# An antibody interface on a bacterial GIY-YIG protein

A glutamate projecting from a helix of the target, a bacterial GIY-YIG domain-containing protein, met arginines from the light chain of the starting antibody Fv. Nearby, the heavy chain covered a hydrophobic patch and an adjoining strand. All structures and outcomes here were computed, and none was measured in an experiment.

Target sequence: MTRAWVYMLTNRPDGVLYTGMCNADLRRRIWEHREGGGSSFTHKYNCKRLVWFSGFVDVTAAAEQERRMKRWKRVWKVELIEQANPDWRDLYPDISG

Starting antibody: VH: QVQLVQSGAEVKKPGASVKVSCKASGYTFIFDSVNWMRQAPGQGLEWMGWIFINDGQTKYADKFQGRVTFTLDTSISTAYMELSRLRSDDTAVYYCARNRFPGNYFAYWGQGTLVTVSS VL: DVVMTQSPLSLPVTLGQPASISCRSSQSFLSSRGSTRLHWYLQKPGQSPQLLIYKVSNRASGVPDRFSGSGSGTDFTLKISRVEAEDVGVYYCMQLVRAPYTFGQGTKLEIK

HC and LC mark the antibody's heavy and light chains, each numbered sequentially. Residues without a prefix, such as that glutamate, E82, belong to the target. Each design was made from the running best and compared with it.

## The CDR3 loops and CDR-L1

The first design combined HC P102T + LC V97L. The proline, in CDR-H3, had rested against W76, while the valine, in CDR-L3, had grazed P86. The pair ranked better and became the running best. Both new residues kept those same contacts, which leaves the gain unexplained, although hydrogen bonds to E79 and Q83 shifted elsewhere.

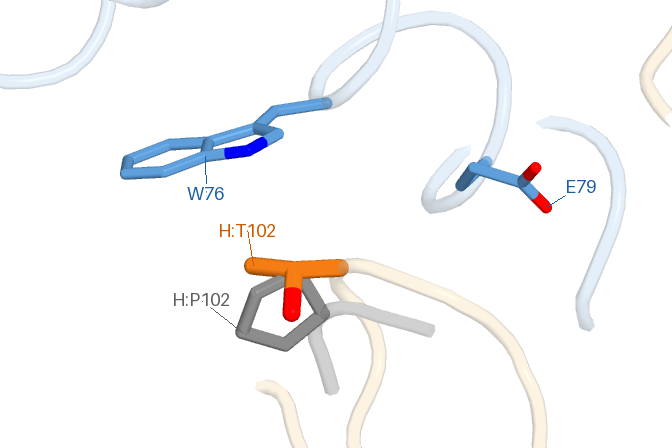
HC P102T beside target W76 and E79, with the old side chain gray, the new one orange and target residues blue. In every panel, a dashed line is a polar contact in that particular model; a bond that most other predictions lack is treated as absent in the text.

Next came HC T102P + LC R33S, restoring the proline where threonine had touched W76 and replacing a CDR-L1 arginine that now lay against D14. This design ranked better, and both mutations were carried forward. The serine hydrogen-bonded to E82 through its side chain and backbone, while the proline only brushed E79. A small hydroxyl donor may suit that carboxylate, though this design did not separate the mutations.

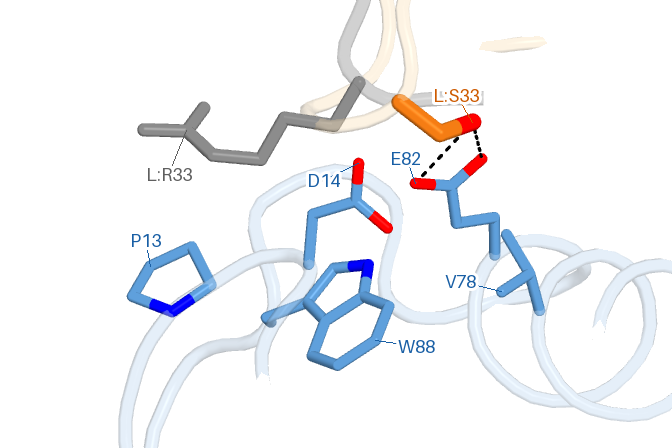
LC R33S with target P13, D14, V78, E82 and W88.

## The hydrophobic patch and neighboring helix

HC F31N replaced a CDR-H1 ring nestled among W52, Q65, M69, W72 and L80. It ranked worse and was dropped. Asparagine formed a hydrogen bond to Q65 but gave up the packing, probably because a small amide could not fill so hydrophobic a recess.

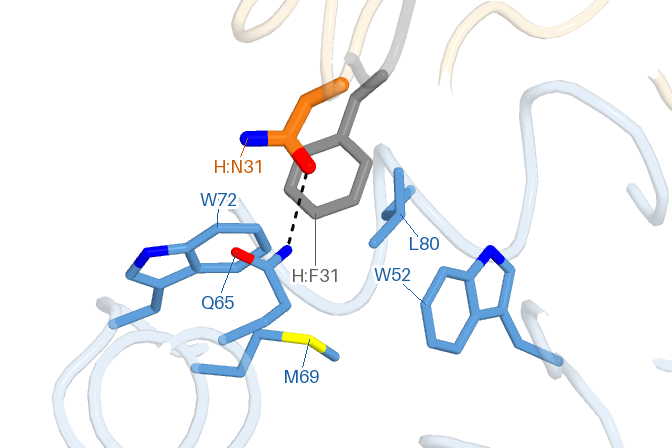
HC F31N among target W52, Q65, M69, W72 and L80.

In HC N104F + LC L96A, the original asparagine had hydrogen-bonded to Q83 and the backbone of E79, whereas the leucine had no lasting target contact. The result ranked worse, so neither mutation was kept. Phenylalanine still leaned on Q83 but could not supply those bonds. Their loss is a plausible cause, although the leucine might have supported the antibody's own loops.

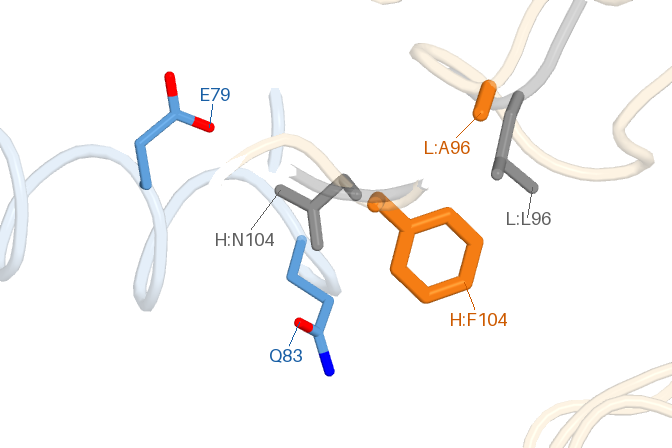
HC N104F + LC L96A with target E79 and Q83.

LC S33K put lysine in place of the serine bonded to E82. It ranked worse, and serine stayed. Lysine reached D14 and kept the backbone bond to E82, but the side-chain bond disappeared. A well-placed hydroxyl apparently mattered more here than positive charge near acidic residues.

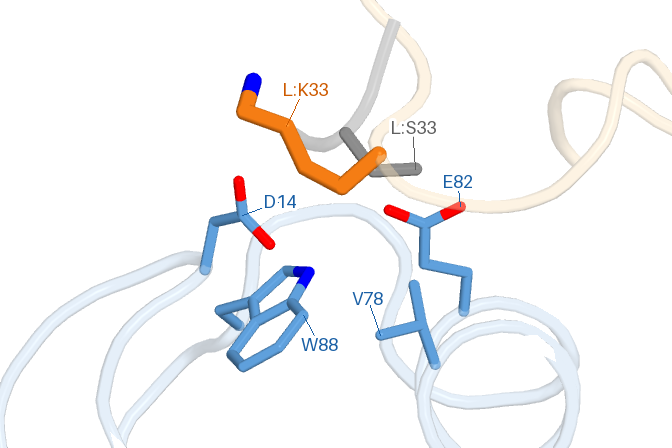
LC S33K with target D14, V78, E82 and W88.

## The target's strand and loops

HC N54A + LC R37N altered both chains. The CDR-H2 asparagine had touched F56 and hydrogen-bonded to S54 and the G55 backbone, while the CDR-L1 arginine had bonded to the E82 backbone. The design ranked worse and was set aside. Alanine scarcely reached the strand, LC N37 made no stable contact, and HC D55 lost part of its hold on S54 and G55. Disruption along the strand may explain the result, but neither mutation was tested alone.

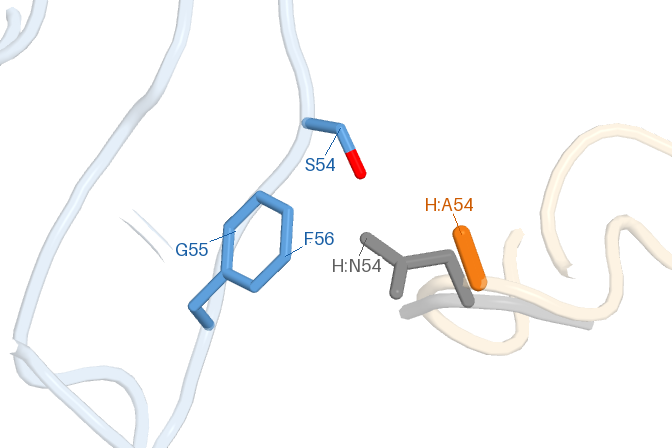
HC N54A beside target S54, G55 and F56.

LC S32Y changed a CDR-L1 serine that had touched W88 and hydrogen-bonded to E82 and the P86 backbone. Ranking better, this design became the running best. Tyrosine lay against P13, D14 and W88 while preserving the backbone-to-backbone bond with P86. Its broad ring probably covered loop surface that serine was too small to reach.

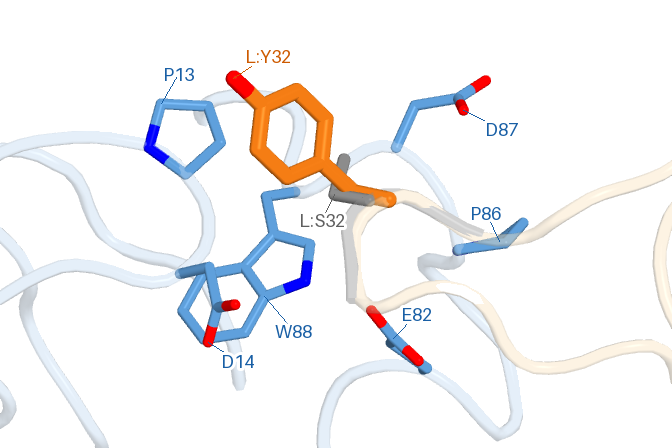
LC S32Y with target P13, D14, E82, P86, D87 and W88.

HC D55E lengthened the CDR-H2 aspartate that had fitted against S54 and G55, hydrogen-bonding to both. The design ranked far worse and was discarded. Glutamate kept the G55 backbone bond but lost the bond to S54, and HC Q57 and HC W50 let go of F53 and A84, respectively. With charge unchanged, the extra methylene likely upset a close geometric fit.

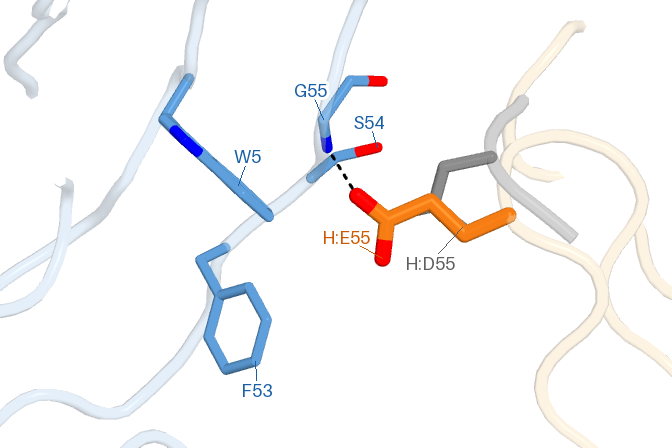
HC D55E with target W5, F53, S54 and G55.

## The helix face from E79 to Q83

HC G103Q + LC S33R replaced a CDR-H3 glycine whose backbone had bonded to E79, together with the serine at E82. This combination ranked worse and was not retained. Glutamine found no consistent partner, and arginine formed a salt bridge with D14 but lacked serine's side-chain bond to E82. Either lost bond could have mattered, as could the loss of glycine's backbone flexibility.

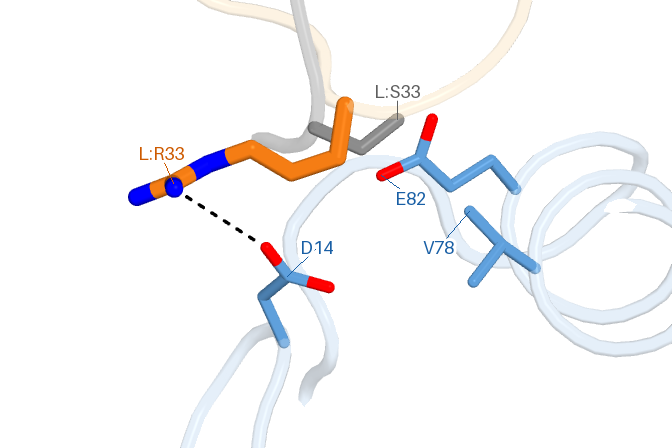
LC S33R with target D14, V78 and E82.

HC N104Y + LC S33Y introduced tyrosines where asparagine had bonded to E79 and Q83, and serine to E82. The running best stood, as this design ranked worse. The HC ring contacted E79, L80 and Q83, and the LC ring met P13, D14 and W88. Both positions lost their side-chain hydrogen bonds, suggesting that the added packing did not compensate.

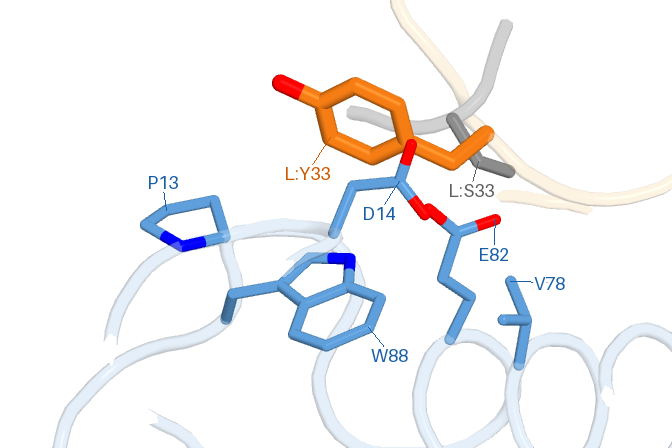
LC S33Y with target P13, D14, V78, E82 and W88.

LC R37I removed an arginine that by now lay against Q83 and bonded to the backbones of E82 and Q83. The ranking was essentially unchanged, and arginine was retained. Isoleucine made no persistent contact, while LC Y101 gained a bond to the Q83 backbone. The arginine's contacts therefore seemed dispensable, perhaps because its neighbors could adjust.

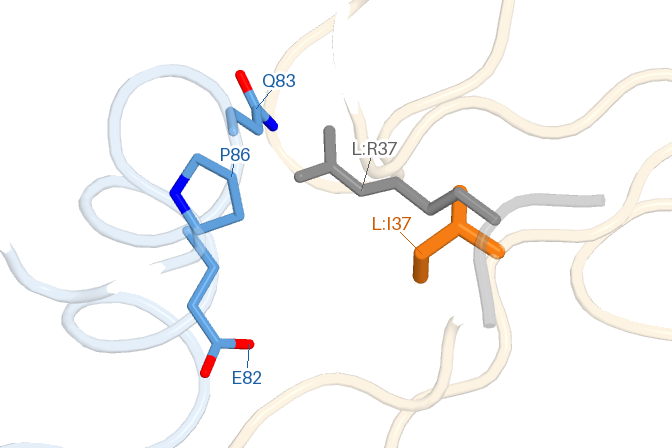
LC R37I with target E82, Q83 and P86.

## Charged positions across the interface

LC S31M + LC R98N exchanged a CDR-L1 serine hydrogen-bonded to E82 and a CDR-L3 arginine salt-bridged to D87. It ranked far worse, and both were left behind. Methionine touched E82 and P86 without a hydrogen bond, asparagine only skimmed P86 and D87, and LC Y32 lost its backbone bond to P86. Losing polar anchors probably lowered predicted binding, though each mutation's share is unknown.

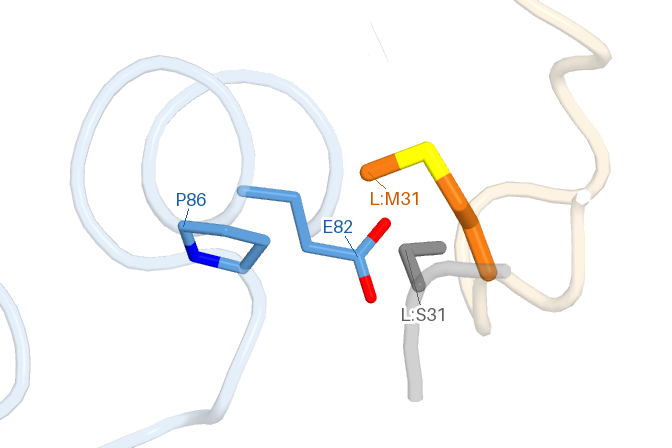
LC S31M beside target E82 and P86.

HC D55R reversed the charge of the aspartate bonded to S54 and G55. This design ranked far worse, leaving aspartate in place. Arginine merely rested on G55, and HC Q57 lost its bond to the F53 backbone. Since glutamate had also fared badly, length and hydrogen-bond geometry offer a likelier explanation than charge alone.

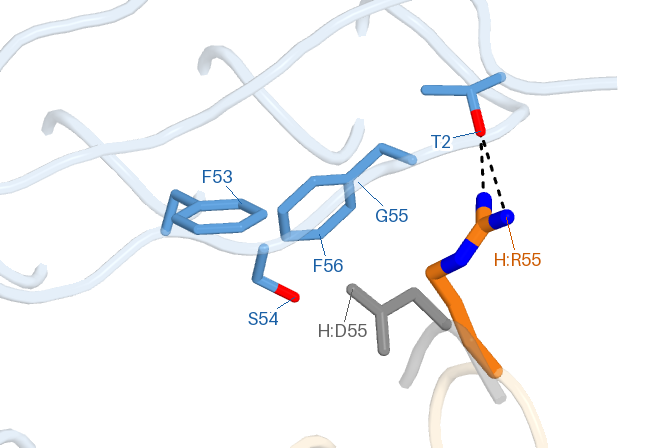
HC D55R with target T2, F53, S54, G55 and F56.

LC R37E + LC R98S replaced the arginine at E82 and Q83 along with the one paired with D87. The design ranked far worse and was dropped. It could not be placed reliably on the target, so no new contacts could be read. Plausible causes include removal of the D87 salt bridge and repulsion between the new glutamate and E82.

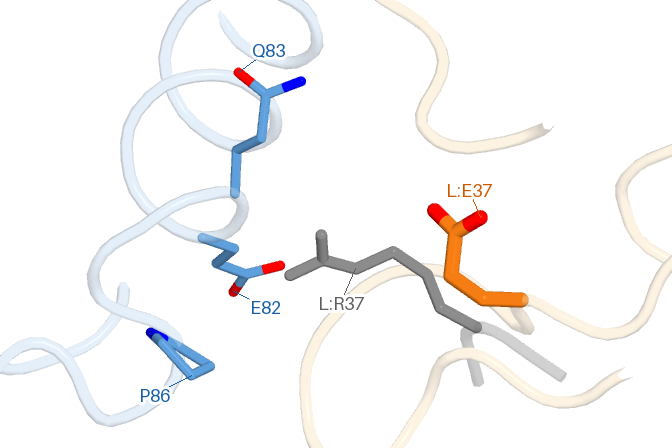
LC R37E with target E82, Q83 and P86.

HC F29R + LC R37T changed a CDR-H1 phenylalanine with no regular target contact and the arginine bonded to the E82 and Q83 backbones. It ranked about level with the running best and was not adopted. Neither new side chain engaged the target steadily, which supported the inference that LC R37 was replaceable.

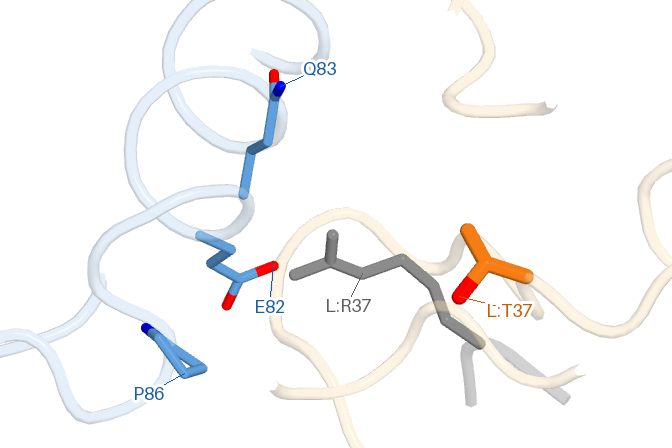
LC R37T with target E82, Q83 and P86.

## The whole interface

The best design overall carried LC S32Y + LC R33S + LC V97L, with the heavy chain back at its starting sequence. It ranked far better than the start, and its interface was predicted with confidence.

Final antibody: VH: QVQLVQSGAEVKKPGASVKVSCKASGYTFIFDSVNWMRQAPGQGLEWMGWIFINDGQTKYADKFQGRVTFTLDTSISTAYMELSRLRSDDTAVYYCARNRFPGNYFAYWGQGTLVTVSS VL: DVVMTQSPLSLPVTLGQPASISCRSSQSFLSYSGSTRLHWYLQKPGQSPQLLIYKVSNRASGVPDRFSGSGSGTDFTLKISRVEAEDVGVYYCMQLLRAPYTFGQGTKLEIK

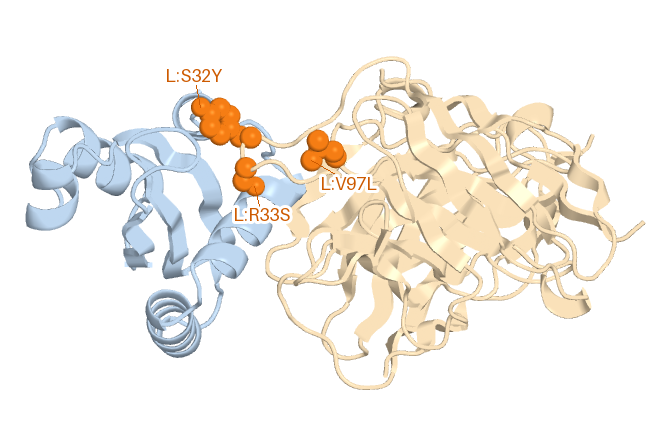
The final complex, with the target pale blue, the antibody pale orange and side chains that differ from the start as orange spheres.

The predictions favored aromatic rings at particular places: HC F31 in the recess around W52, M69 and W72, and LC Y32 across P13, D14 and W88. HC F101 also covered W72, W76 and L80, though it was never varied.

Elsewhere they favored short polar side chains, most clearly aspartate at HC 55 against the strand and serine at LC 33 against E82. Paired mutations gave less direct support for keeping HC N54 on the strand, HC G103, HC N104 and LC S31 along the helix, and LC R98 opposite D87. LC 37 tolerated isoleucine or threonine.

For predicted binding, the changes to avoid were a small polar residue at HC 31, longer side chains at HC 55 or LC 33, and combinations that traded helix hydrogen bonds for bulk or removed the positive charge facing D87.